# Substitutions in a minibinder against an SRPBCC family protein

The site on this SRPBCC family protein poses a mixed chemical problem. Hydrophobic side chains on a helix and nearby loops lie beside acidic residues and exposed backbone, so a binder has to cover the nonpolar surface without stranding polar groups away from water.

Target sequence: MAAASAFIDIPVSADQVWQLIGGFNSLPDWLPLVATSESGEGGRLRHLQTVDGTVIVERLQTFDNAGKTYSYSIVEAPFPVTDYLATLRVEALGDGARVTWSGQFTPAGVSTEAAEELFAGVYQGGLAALSGNFAG

Starting minibinder, 93 residues: GKSKEELEKRREALASIVAILMKMNKGKVKEIMKENGVSDAKEVMKFFIEYLKKEKGVSIDRIAKEGGFESKDEFIDYHIDKFEKGVKYIKNN

All structures and effects described here came from computational prediction, and none was measured.

## Round 1: position 59

Changing S to D at position 59, in a binder loop, increased predicted affinity over the starting design. Both residues hydrogen bonded to target E117 through the backbone, so that contact did not explain the gain. Binder L14 also shifted from target V110 to L118. This variant became the current lead.

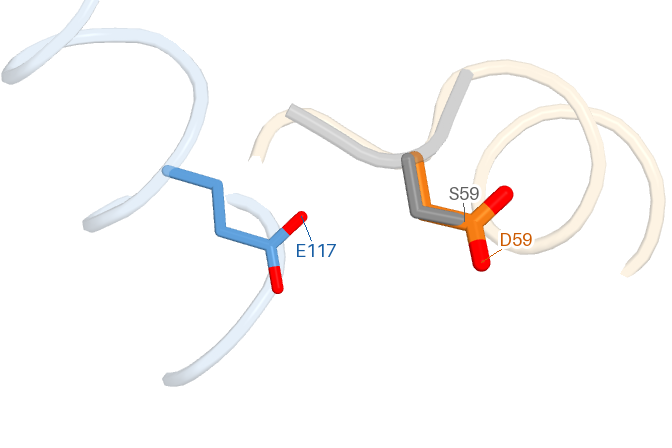
S to D at position 59 near target E117, with the old side chain gray, the new one orange and the target blue. The close-ups each come from a single predicted structure, whose polar contacts are dashed; only those that persist from model to model count as bonds in the text.

## Round 2: position 24

With M to L at position 24, in helix 1, the binder was predicted to bind much more tightly, and the substitution was kept. Leucine retained target L33, V122 and G125 while giving up L31 and G126. Being shorter and less flexible than methionine, it may have settled into this nonpolar patch at a lower entropic cost.

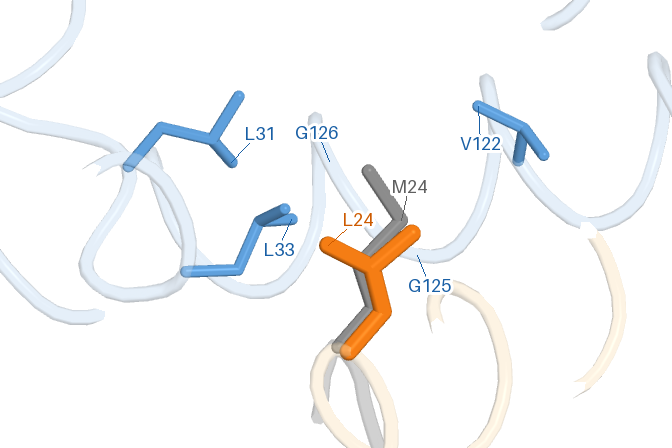
M to L at position 24, with target L31, L33, V122, G125 and G126.

## Round 3: position 58

V to Y at position 58 was predicted to be strongly deleterious and was dropped. The loop valine had rested against target E117 and L118, whereas the variant could not be placed reliably. The aromatic ring was probably too bulky to sit against the target helix.

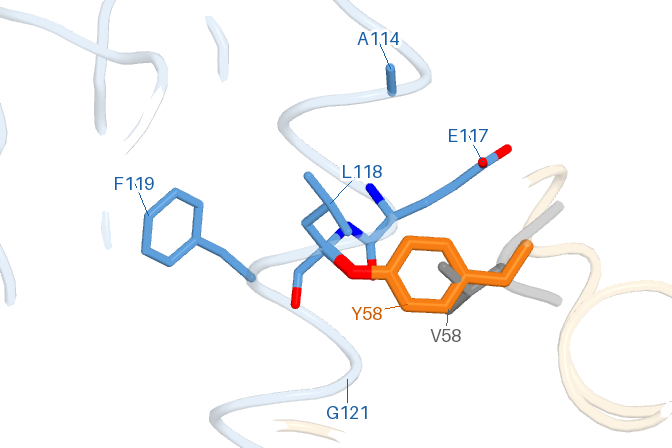
V to Y at position 58, with target A114, E117, L118 and G121.

## Round 4: position 17

Predicted affinity fell sharply with I to A at position 17, so isoleucine stayed. From helix 1 it had reached target F79, L118 and F119, while alanine only grazed L118. The truncation likely left a cavity in the hydrophobic center of the interface.

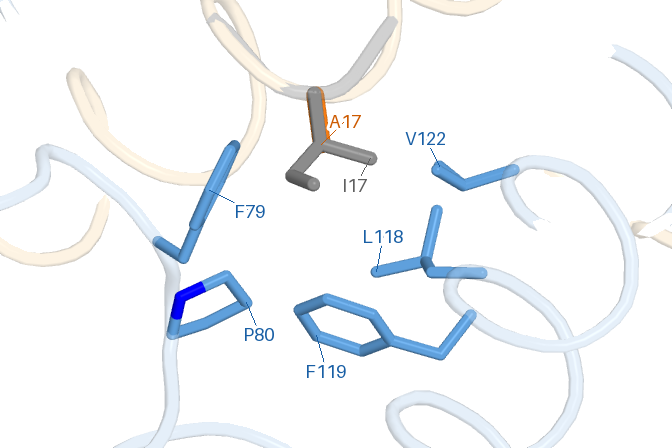
I to A at position 17, with target F79, L118, F119 and V122.

## Round 5: positions 13 and 63

Combining A to K at position 13 with I to L at position 63 gave much lower predicted affinity, and neither was kept. Binder A13 had touched target P78, F79 and P80, and I63 in helix 4 had touched target A114 and L118. The variant had no dependable binding geometry, and this round could not separate the two effects.

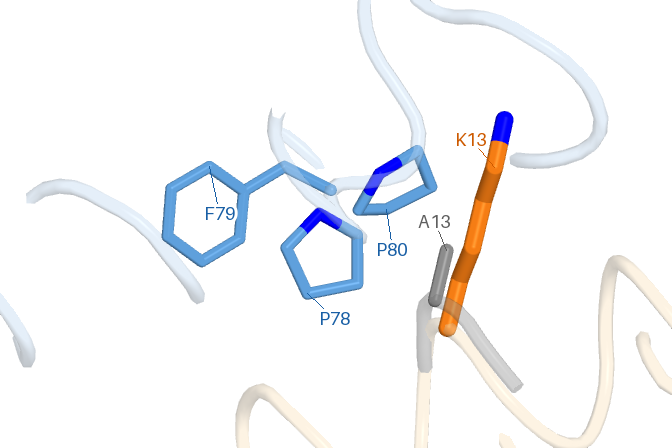
A to K at position 13, with target P78, F79 and P80.

## Round 6: position 58

V to I at position 58 was predicted to be beneficial and entered the current lead. Isoleucine kept target E117 but lost L118. Elsewhere, binder L14 gained target P80 and V110, and binder E66 hydrogen bonded to the backbone of target S111. Given the tyrosine result, this position seemed to accept only a modest increase in size.

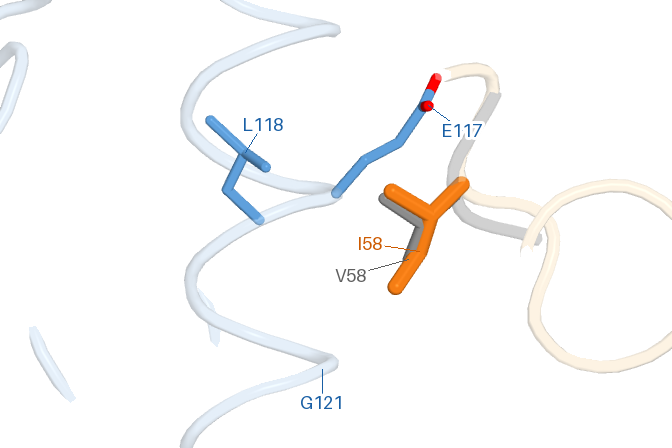
V to I at position 58, with target E117, L118 and G121.

## Round 7: positions 24 and 57

A variant with L to Y at position 24 and G to E at position 57 was predicted to bind far more weakly and was discarded. Its placement was uncertain. Tyrosine may have crowded leucine's spot against target L33, V122 and G125, or glutamate may have repelled target E117, which the loop glycine had brushed.

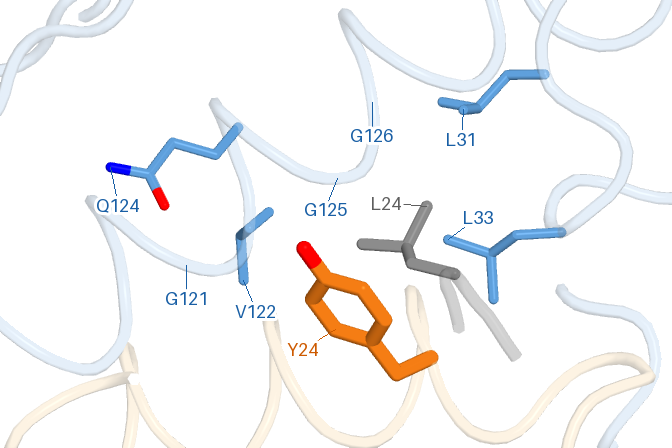
L to Y at position 24, laid onto the earlier design's pose, with target L31, L33, V122 and G125.

## Round 8: position 86

G to V at position 86, in helix 5, was predicted to be neutral and was not adopted. Valine made only glancing contact with target D52, where glycine had had no steady partner. Binder Y89 replaced K23 against target V51 and binder L14 changed partners, with no net benefit.

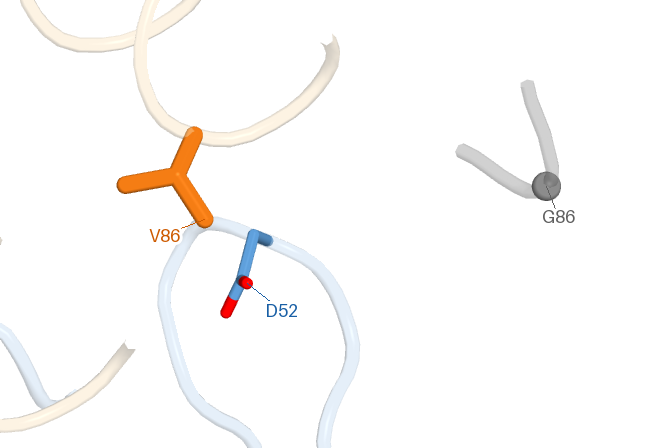
G to V at position 86 near target D52, with the old binder laid onto the new pose.

## Round 9: positions 21 and 62

Predicted affinity decreased greatly with L to R at position 21 plus R to E at position 62, and both were rejected. Binder L21 had covered target G121 and V122, and R62 had formed salt bridges with target E113 and E117. No reliable complex emerged. Burying a charge and facing acid against acid were both plausible causes.

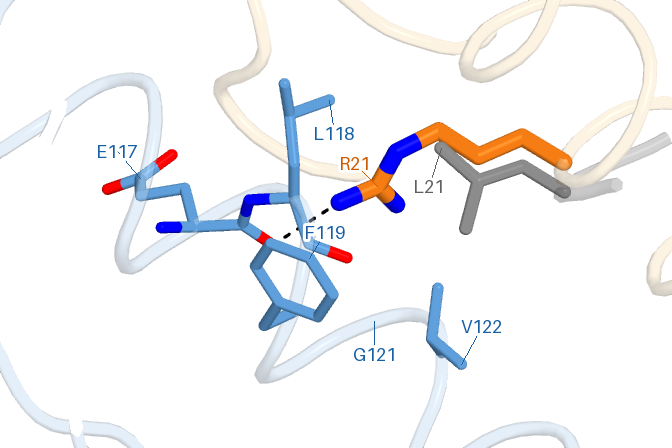
L to R at position 21, with target L118, G121 and V122.

## Round 10: position 67

G to Q at position 67, in helix 4, lowered predicted affinity and was left out. Glycine had lightly touched target G109 and V110, and glutamine added a hydrogen bond to the G109 backbone. However, binder I17 lost target V122, and binder L14 traded target P80 and V110 for L118. The new bond apparently did not repay the disturbed packing.

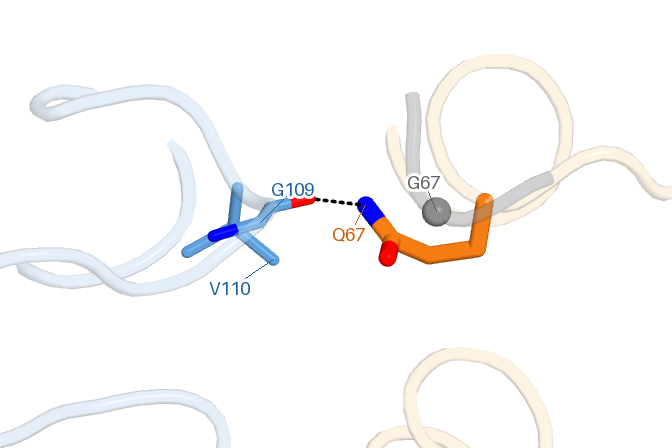
G to Q at position 67, with target G109 and V110.

## Round 11: position 10

After R to I at position 10, in helix 1, predicted affinity was far lower, so the current lead stood. Arginine had lain against target G109, and the variant had no trustworthy pose. A branched hydrophobe may have suited this loop backbone poorly, though the lost contact hardly explained so large a drop.

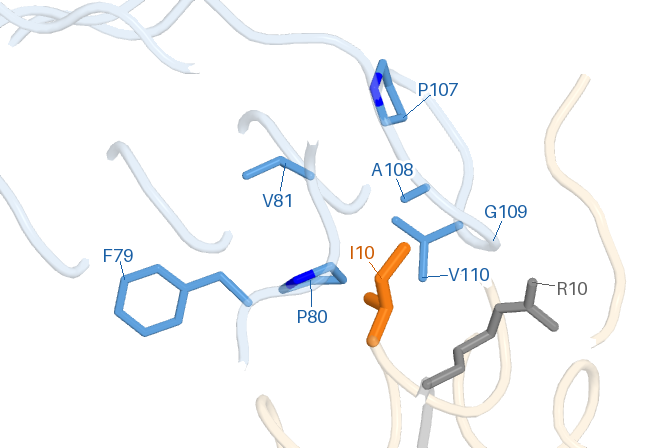
R to I at position 10, laid onto the earlier design's pose, with target P80, A108, G109 and V110.

## Round 12: positions 23 and 78

Together, K to L at position 23 and Y to E at position 78 raised predicted affinity, and both were carried forward. In helix 1, leucine kept lysine's packing against target L33, V51 and D52 but lost the D52 salt bridge. Position 78, in helix 5, had no steady target contact before or after.

Binder K82 took over the salt bridge and hydrogen bonded to target T54, and binder Y89 reached target V51, while binder L14 and E66 lost some contacts. The gain may have reflected helix 5 joining the interface, but neither substitution could be credited alone.

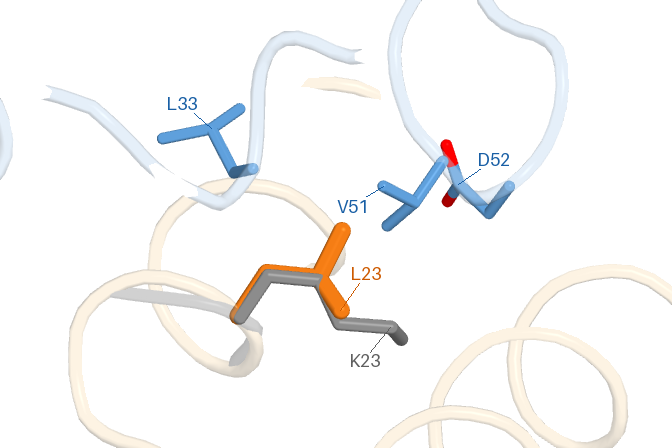
K to L at position 23, with target L33, V51 and D52.

## Round 13: positions 13 and 24

Pairing A to W at position 13 with L to F at position 24 was predicted to be deleterious, and the pair was set aside. Tryptophan added target V110 and L118 while losing P78, and phenylalanine added target L31 and G126. Yet binder I17 lost target F119 and V122, suggesting that one or both rings propped helix 1 away from the surface.

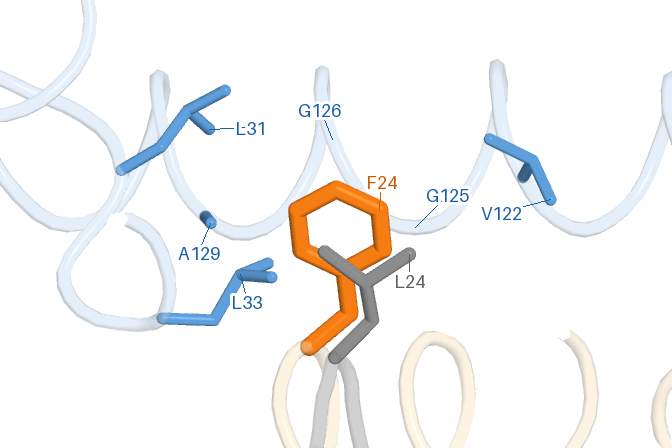
L to F at position 24, with target L31, L33, V122, G125 and G126.

## Round 14: positions 10 and 67

With R to D at position 10 and G to V at position 67, the binder was predicted to bind more tightly and became the current lead. Both new residues only skimmed the target, aspartate at A108 and G109 and valine at G109 and V110. Binder E66 gained packing and a backbone hydrogen bond at target S111, so the pair's benefit may have been indirect. Arginine itself was evidently dispensable.

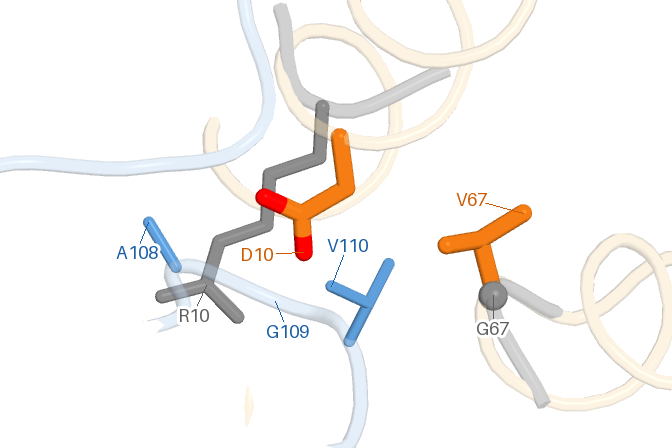
R to D at position 10 and G to V at position 67, with target A108, G109 and V110.

## Round 15: positions 2 and 21

K to L at position 2 with L to V at position 21 left predicted affinity about the same, and neither was retained. Loop position 2 lost its faint contact with target G109. Valine held target V122 but not G121, while binder L24 gained target G126, perhaps compensating.

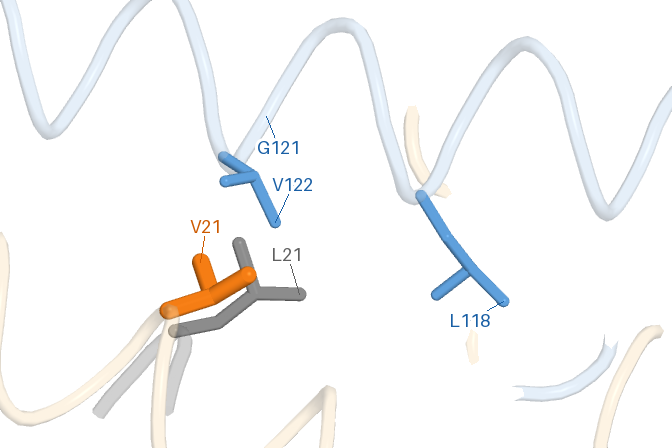
L to V at position 21, with target L118, G121 and V122.

## Round 16: position 13

On its own, A to K at position 13 was predicted to be neutral, so alanine remained. Lysine kept target F79 and P80 and added P78, presumably through its aliphatic stem. This pointed to leucine at position 63 as the likelier problem in round 5, although the background had since changed.

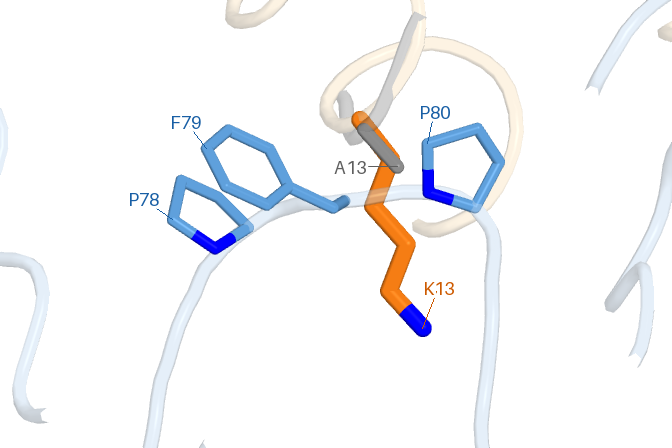
A to K at position 13, beside target P78, F79 and P80.

## Round 17: position 82

Predicted affinity was essentially unchanged by K to H at position 82, which was not taken up. A hydrogen bond from helix 5 to target T54 gave way to one with target D52, apparently an even exchange.

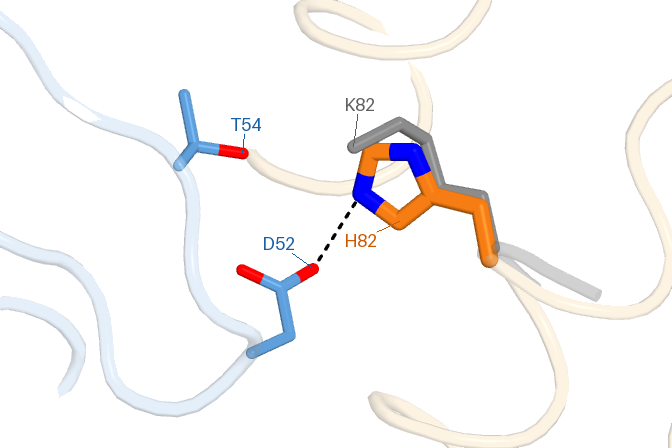
K to H at position 82, with target D52 and T54.

## The best design and what the predictions favor

The round 14 design was the best overall, with far higher predicted affinity than the start. It carried the substituted residues D10, L23, L24, I58, D59, V67 and E78.

Final sequence: GKSKEELEKDREALASIVAILMLLNKGKVKEIMKENGVSDAKEVMKFFIEYLKKEKGIDIDRIAKEVGFESKDEFIDEHIDKFEKGVKYIKNN

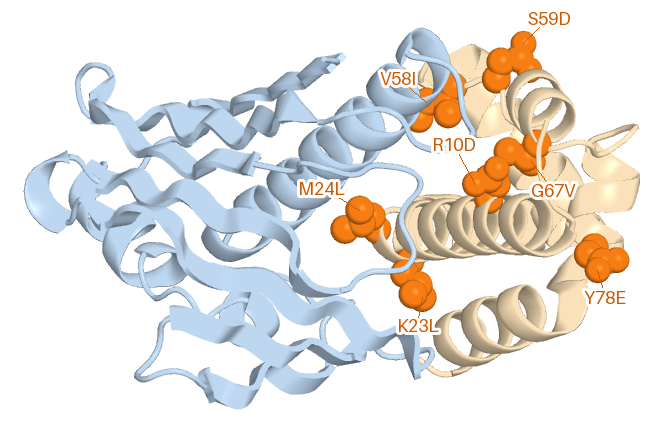
The final complex, with the target pale blue, the binder pale orange and side chains that differ from the start as orange spheres.

The predictions favored a binder whose helix 1 laid medium-sized aliphatic side chains across target L33, F79, L118 and V122. The clearest cases were binder I17 and L24, supported by I20, L21 and L23. Along the target helix, they favored isoleucine at binder position 58, aspartate at 59 and probably isoleucine at 63.

Around that core, the best design paired binder R62 with target E113 and E117, binder E66 with target S111, and binder K82 with target T54, although histidine served equally at 82. Position 10 accommodated either charge in the backgrounds tried.

The substitutions to avoid were alanine at 17, tyrosine at 58, isoleucine at 10 and glutamine at 67. Aromatic rings at 13 or 24, arginine at 21, glutamate at 57 or 62 and leucine at 63 were also suspect, though tested only in pairs. Added contacts did not raise predicted affinity when they came at the expense of packing around binder I17.